User: A phenylalanine near the end of the chain stands out in this site, among helices and acidic loops. The target is a response regulator receiver domain-containing protein from Marinilabilia.

Target sequence: MTEKRTSILICEDDRLMAEIAEQVLSDDTCELTVVENGALAIDELRKRAYDLVITDAVMPERSGLEVTTFIRRHQRLNTPVLMLSGISDLKYVREAKERGVNDFLSKPFSAERLRRKVSQLLKKNLFVSSGLVV

Starting nanobody: QVQLVESGGGLVQAGGSLRLSCAASGYTSSIATMGWFRQAPGKEREGVAAMVTIIDSPLYADSVKGRFTISRDKGKNTVYLQMDSLKPEDTATYYCAALARVDSRYFKRHWGQGTQVTVSS

Backbone model:
Amino acid sequence: MTEKRTSILICEDDRLMAEIAEQVLSDDTCELTVVENGALAIDELRKRAYDLVITDAVMPERSGLEVTTFIRRHQRLNTPVLMLSGISDLKYVREAKERGVNDFLSKPFSAERLRRKVSQLLKKNLFVSSGLVV
Amino acid sequence: QVQLVESGGGLVQAGGSLRLSCAASGYTSSIATMGWFRQAPGKEREGVAAMVTIIDSPLYADSVKGRFTISRDKGKNTVYLQMDSLKPEDTATYYCAALARVDSRYFKRHWGQGTQVTVSS
């Protein structure tokens, strides 16, 4: 079977943070799509399927929770969702779990922590030269 | 478009140290990560350590954490791998690798020629 690239949608309105996430997660077995708000994220989700969605909790237009709700209720998909949250966003953790968010990563985060969370959700080690299909 | 030149391999006794270096040239502004992979005979090539260039943040394979240290030159074009407490299982060809953006969605990995590290017991 030909190895398929892993597709990741990154929803982040802070341009520097988006670049950091993109560089940390870069891999020649991955296709990364970056959008700057929740409305654009929903537009992308209509166009194609993703293996993982990484979303900021708070964004202009549509929140990370609204993006998650679209995936779960509109599309009826179990796509893994990793939510990035600020230190003081504890109230969103409870609601996010109810809406179907799979894991969280508090800001600020290290490259190692982001890669570990993504690898766990994808069941794939991004650090090896080519992804392994399990 | 990106060229990588590594050096520093050799033969060392178990418990010893080596330092590898890798210099990048060409279109280096596109590089997102630089680092090291290794391949022992009969095994798949595996990642060892990498530096995420925008934040100077290191990444390590679990098998080398605490023993190997990756660092980057202030000029951003050279990375080093300090290998301490070497074990016979660290014996491999070590390849410098750079992951460079080719368009809005994709990255391509570029490889050096490799340098042999041999750790004798």

How should I read the trials?

Reply: None of these binders has been made or assayed; structures and binding effects alike are predictions. Each trial mutates the template, meaning the best nanobody so far. Numbering is sequential along each chain, with no antibody scheme.

User: How would arginine 105 to tyrosine, phenylalanine 107 to tyrosine and lysine 108 to alanine, all in CDR3, change the interaction?

Reply: They are predicted to weaken it greatly, leaving no reliable binding mode. Arg105 forms salt bridges with the target's Glu31 and Glu44, Phe107 rests against its Ser26, and Lys108 has no stable partner. Losing the bridges may matter, but no mutation is isolated.

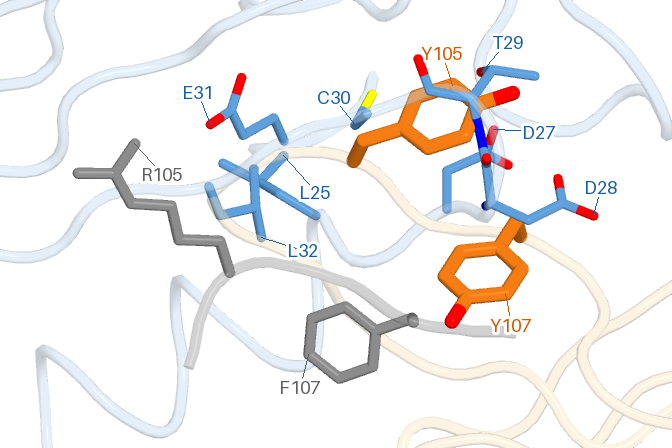
Arginine 105 and phenylalanine 107 to tyrosine, overlaid on the template pose near target Asp27 and Glu31, with old side chains gray, new ones orange and target residues blue. Only one of the repeated predictions is pictured each time, with dashes for its possible hydrogen bonds; only those that persist from model to model count as bonds in the text.

User: True or false: alanine 50 to proline, in CDR2, would favor binding.

Reply: False; it is predicted to disfavor binding strongly. Ala50 touches the target's Phe127, and the variant has no dependable pose. Proline may distort the supporting backbone.

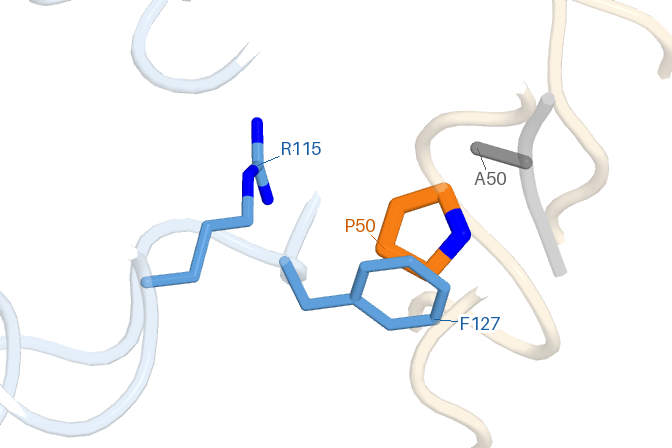
Alanine 50 to proline, overlaid on the template pose near target Arg115 and Phe127.

User: What would you expect from serine 57 to valine with phenylalanine 107 to aspartate?

Reply: Probably much weaker binding, with no convincing complex. Ser57 in CDR2 only grazes the target's Ala111. Aspartate would replace the ring against target Ser26 with a negative charge near Glu22 and Asp27, though either mutation could be responsible.

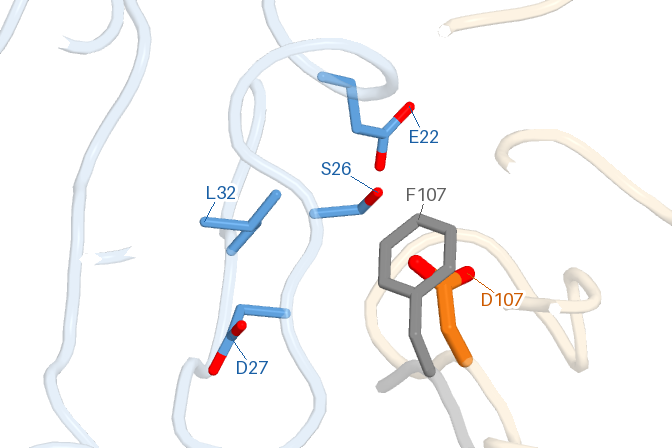
Phenylalanine 107 to aspartate, overlaid on the template pose near target Glu22, Ser26 and Asp27.

User: Is the arginine 109 to tyrosine variant going to bind worse?

Reply: No, about equally in the prediction, so the template stays. This CDR3 arginine bridges to the target's Asp27 and Asp28, while tyrosine just leans on Asp28. A new backbone hydrogen bond from framework Gly47 to target Ser130 may help compensate.

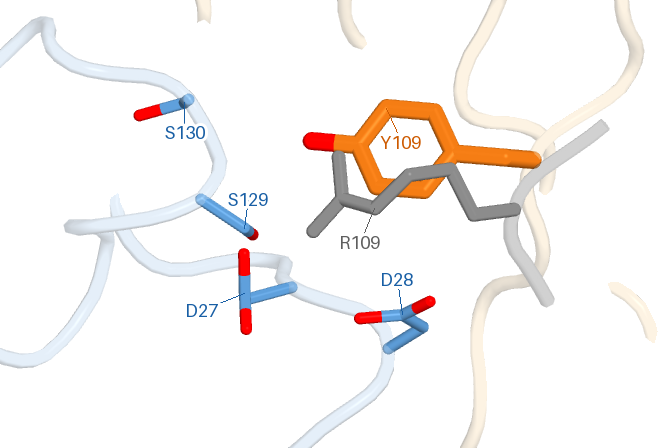
Arginine 109 to tyrosine beside target Asp27 and Asp28.

User: Does combining leucine 59 to phenylalanine, tyrosine 106 to lysine and phenylalanine 107 to asparagine weaken binding?

Reply: Yes, severely in the model, which finds no trustworthy pose. Leu59 in CDR2 nestles among the target's Ala111, Glu112, Arg115 and Phe127, and Tyr106 lies against its Arg5 and Glu31. Enlarging the leucine or removing either CDR3 ring could be the cause.

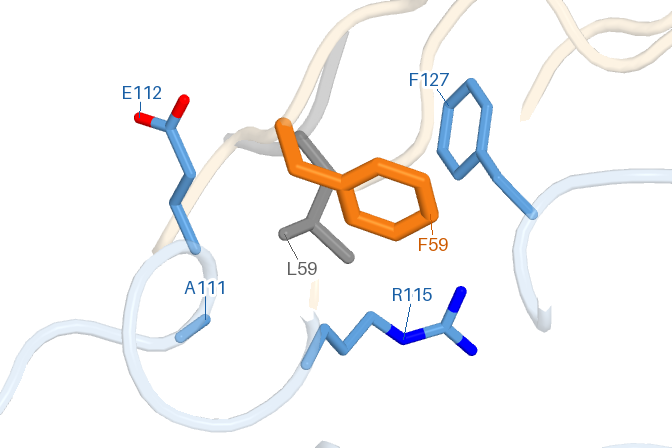
Leucine 59 to phenylalanine, overlaid on the template pose near target Ala111, Glu112, Arg115 and Phe127.

User: Are leucine 59 to valine, arginine 101 to isoleucine and tyrosine 106 to tryptophan likely to be harmful together?

Reply: Yes, likely very harmful; the predicted placement becomes uncertain. Isoleucine cannot keep Arg101's salt bridge from CDR3 to the target's Glu22, valine has less reach than leucine, and tryptophan needs more room. Their effects cannot be separated.

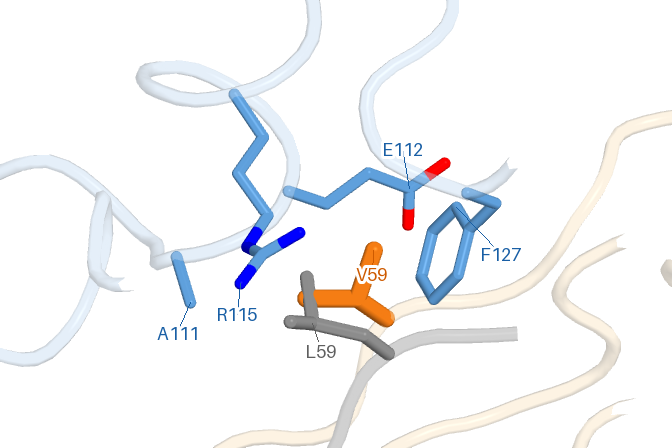
Leucine 59 to valine near target Ala111, Glu112, Arg115 and Phe127.

User: How would leucine 99 to tyrosine with tyrosine 106 to phenylalanine change the interaction?

Reply: They are predicted to strengthen it, and both enter the template. Tyr99 in CDR3 keeps leucine's contact with the target's Ser26 and Asp27, but not Asp28. Phe106 stays against target Arg5 and Glu31, so tyrosine's hydrogen bond to Glu31 seems dispensable. Thr33 in CDR1 gains hydrogen bonds to target Gln23 and Ser26, perhaps outweighing Arg109's lost bridge to Asp27.

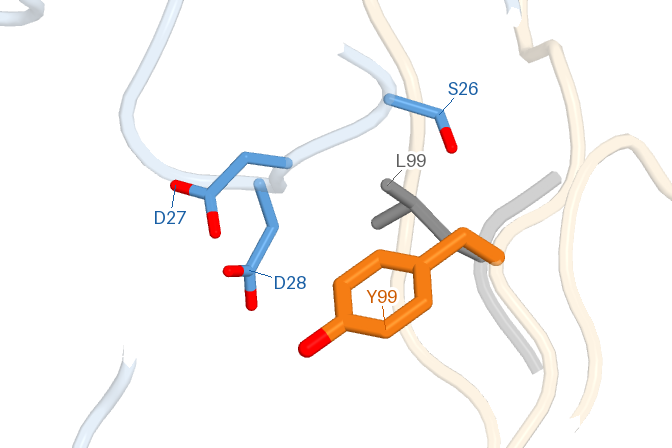
Leucine 99 to tyrosine beside target Ser26, Asp27 and Asp28.

User: True or false: phenylalanine 106 to glycine would favor binding.

Reply: False; predicted binding falls sharply. Glycine loses the ring's contact with the target's Arg5 and Glu31, and Thr33's hydrogen bonds disappear too. The ring probably both covers this surface and steadies CDR3.

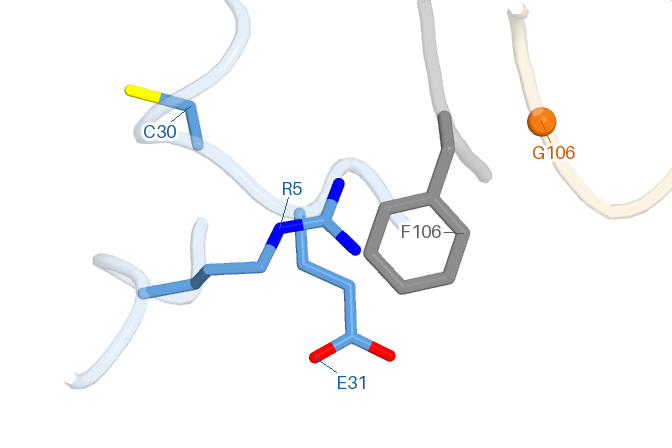
Phenylalanine 106 to glycine near target Arg5, Cys30 and Glu31.

User: What should serine 57 to lysine with phenylalanine 106 to arginine do?

Reply: Probably weaken binding greatly, as no credible pose emerges. Ser57 now hydrogen-bonds to the backbone of the target's Ala111, where lysine may not fit. Arg106 could pair with target Glu31 but might be repelled by Arg5. Either mutation could be at fault.

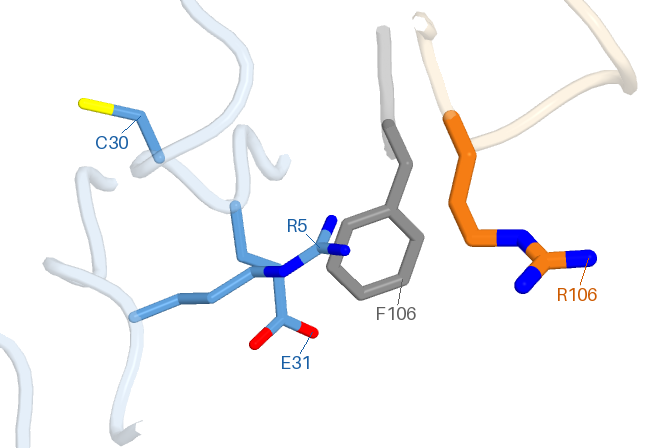
Phenylalanine 106 to arginine, overlaid on the template pose near target Arg5 and Glu31.

User: Is the tyrosine 99 to histidine variant going to bind worse?

Reply: Yes, it is predicted to. Histidine still meets the target's Ser26 and Asp27, and Arg109 regains its bridge to Asp27, but Thr33 loses its bond to the backbone of target Gln23. The smaller, polar ring may fill this spot less well.

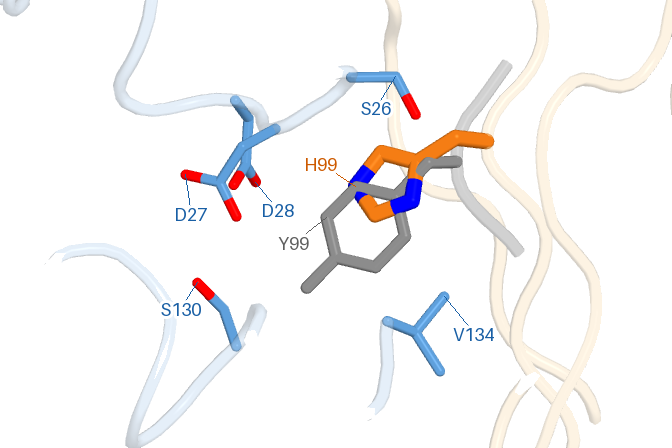
Tyrosine 99 to histidine beside target Ser26, Asp27 and Asp28.

User: Do tyrosine 99 to tryptophan, phenylalanine 106 to leucine and arginine 109 to lysine weaken binding?

Reply: Yes, in the prediction. Trp99 and Leu106 keep their predecessors' partners, while Lys109 touches the target's Asp28 without a salt bridge. Since tyrosine at 109 also lacked that bridge at no apparent cost, the contacts leave this decline unexplained.

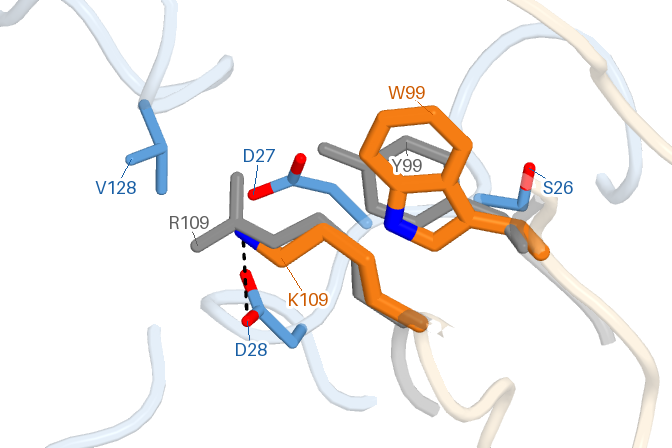
Tyrosine 99 to tryptophan and arginine 109 to lysine near target Ser26, Asp27 and Asp28.

User: Is isoleucine 54 to arginine likely to be harmful?

Reply: Yes, likely very harmful, with no settled pose predicted. Ile54 in CDR2 sits against Glu19, Ile20 and Gln23 on a target helix. Despite the glutamate, this patch seems to prefer a compact hydrophobic side chain to a long, charged one.

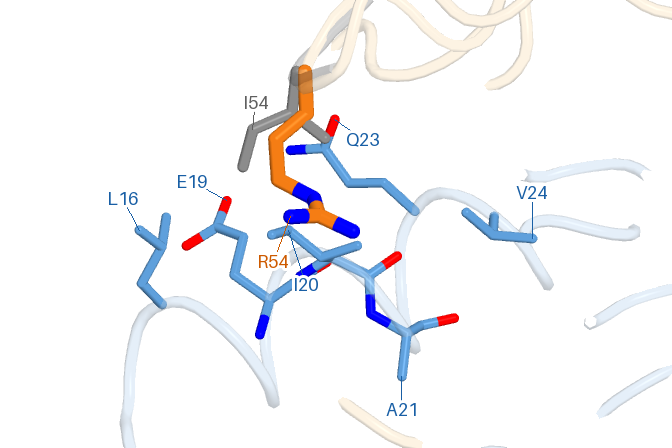
Isoleucine 54 to arginine, overlaid on the template pose near target Glu19, Ile20 and Gln23.

User: How would serine 104 to tryptophan change the interaction?

Reply: It is predicted to weaken it greatly. This CDR3 serine skims the target's Glu22 and Leu32, and tryptophan adds only a glancing touch on target Thr33. Neighboring Arg105 loses its packing against Leu32, so the bulk may disturb the loop, though that hardly explains so large a drop.

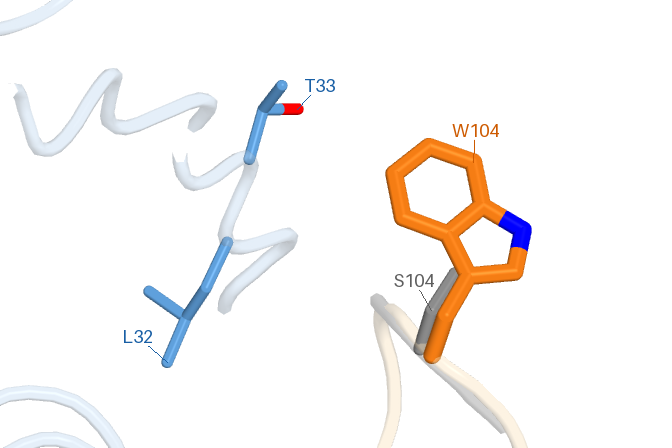
Serine 104 to tryptophan beside target Leu32 and Thr33.

User: True or false: threonine 33 to lysine would favor binding.

Reply: True, as modelled, and lysine joins the template. Threonine bonds to the target's Gln23 backbone and Ser26; lysine bonds to the backbone of Val24 and Ser26. Its amine probably suits the carbonyl oxygens exposed where the helix ends. Elsewhere, binder Asp62 gains a salt bridge to target Arg116, and Ala50 and Ile54 gain contact with target Phe127 and Leu16, respectively.

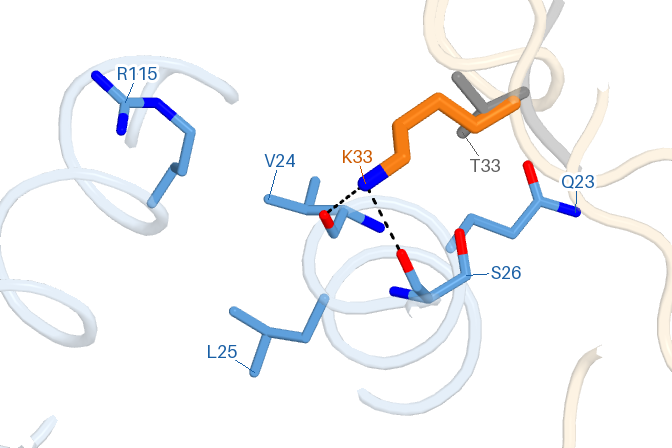
Threonine 33 to lysine near target Gln23, Val24 and Ser26.

User: What do you expect from threonine 53 to valine, serine 57 to alanine and lysine 108 to arginine?

Reply: Probably stronger binding, and all are carried forward. In CDR2, Thr53 only brushes the target's Gln23, whereas Val53 hydrogen-bonds to it through its backbone. Ala57 gives up serine's bond to target Ala111, and Arg108, like lysine, hardly reaches target Asp28. CDR2 may sit better, but no single mutation can be credited.

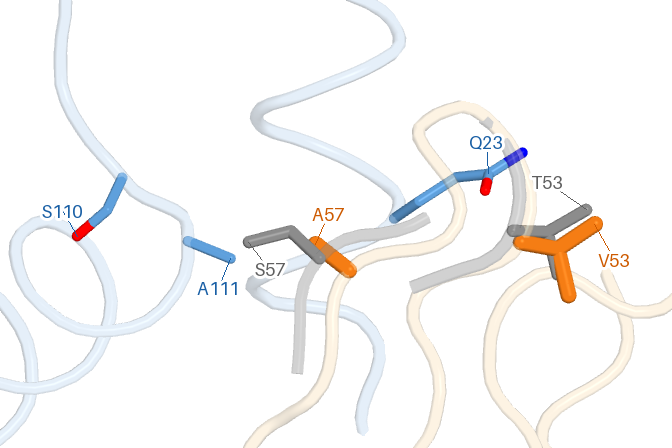
Serine 57 to alanine and threonine 53 to valine near target Ala111 and Gln23.

User: Is a variant with valine 52 to isoleucine, tyrosine 99 to isoleucine and valine 102 to isoleucine going to bind worse?

Reply: No, better in the prediction, so it becomes the template. Ile52 keeps valine's contact with the target's Gln23 and Val24, and position 102 still has no lasting partner. Ile99 retains target Ser26 and Asp27 and adds Phe127, which binder Ala97 now touches too. Gly47 gains a backbone bond to target Ser129, and Arg109 bridges to Asp27 again. Closer enclosure of Phe127 is a plausible explanation, though not isolated.

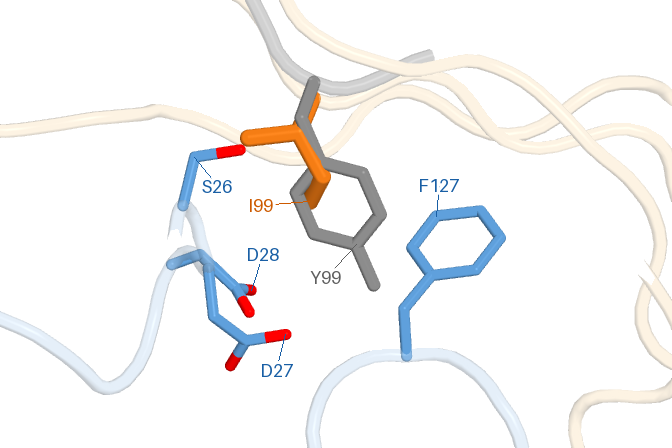
Tyrosine 99 to isoleucine beside target Ser26, Asp27 and Phe127.

User: Which design is best overall?

Reply: That last one, predicted to bind far better than the start, with a confidently modelled interface.

Final nanobody: QVQLVESGGGLVQAGGSLRLSCAASGYTSSIAKMGWFRQAPGKEREGVAAMIVIIDAPLYADSVKGRFTISRDKGKNTVYLQMDSLKPEDTATYYCAAIARIDSRFFRRHWGQGTQVTVSS

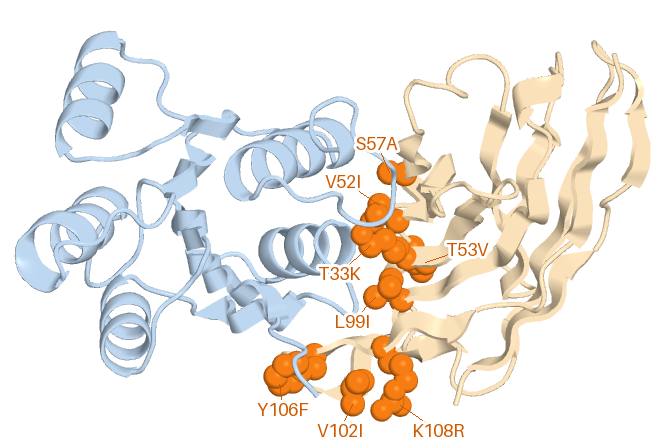
The final complex, with the target pale blue, the binder pale orange and side chains that differ from the start as orange spheres.

User: What does this target want from a binder?

Reply: The predictions favor a largely hydrophobic cradle for its Phe127, built from binder Phe37, Ala50, Ala97 and Ile99. Its Glu19 to Val24 helix suits aliphatic side chains at binder positions 52, 54 and 55, with lysine at 33 bonding to the backbone at the helix end. Phenylalanine at 106 suits the target's Arg5 and Glu31.

The best design also keeps Arg101 and Arg105 paired with target Glu22 and Glu31, plus Leu59 and Phe107, although these are only ever changed alongside other mutations. Arg109's salt bridges look optional.

The predictions argue against proline at 50, arginine at 54, histidine at 99, tryptophan at 104 and glycine at 106, each unfavorable on its own.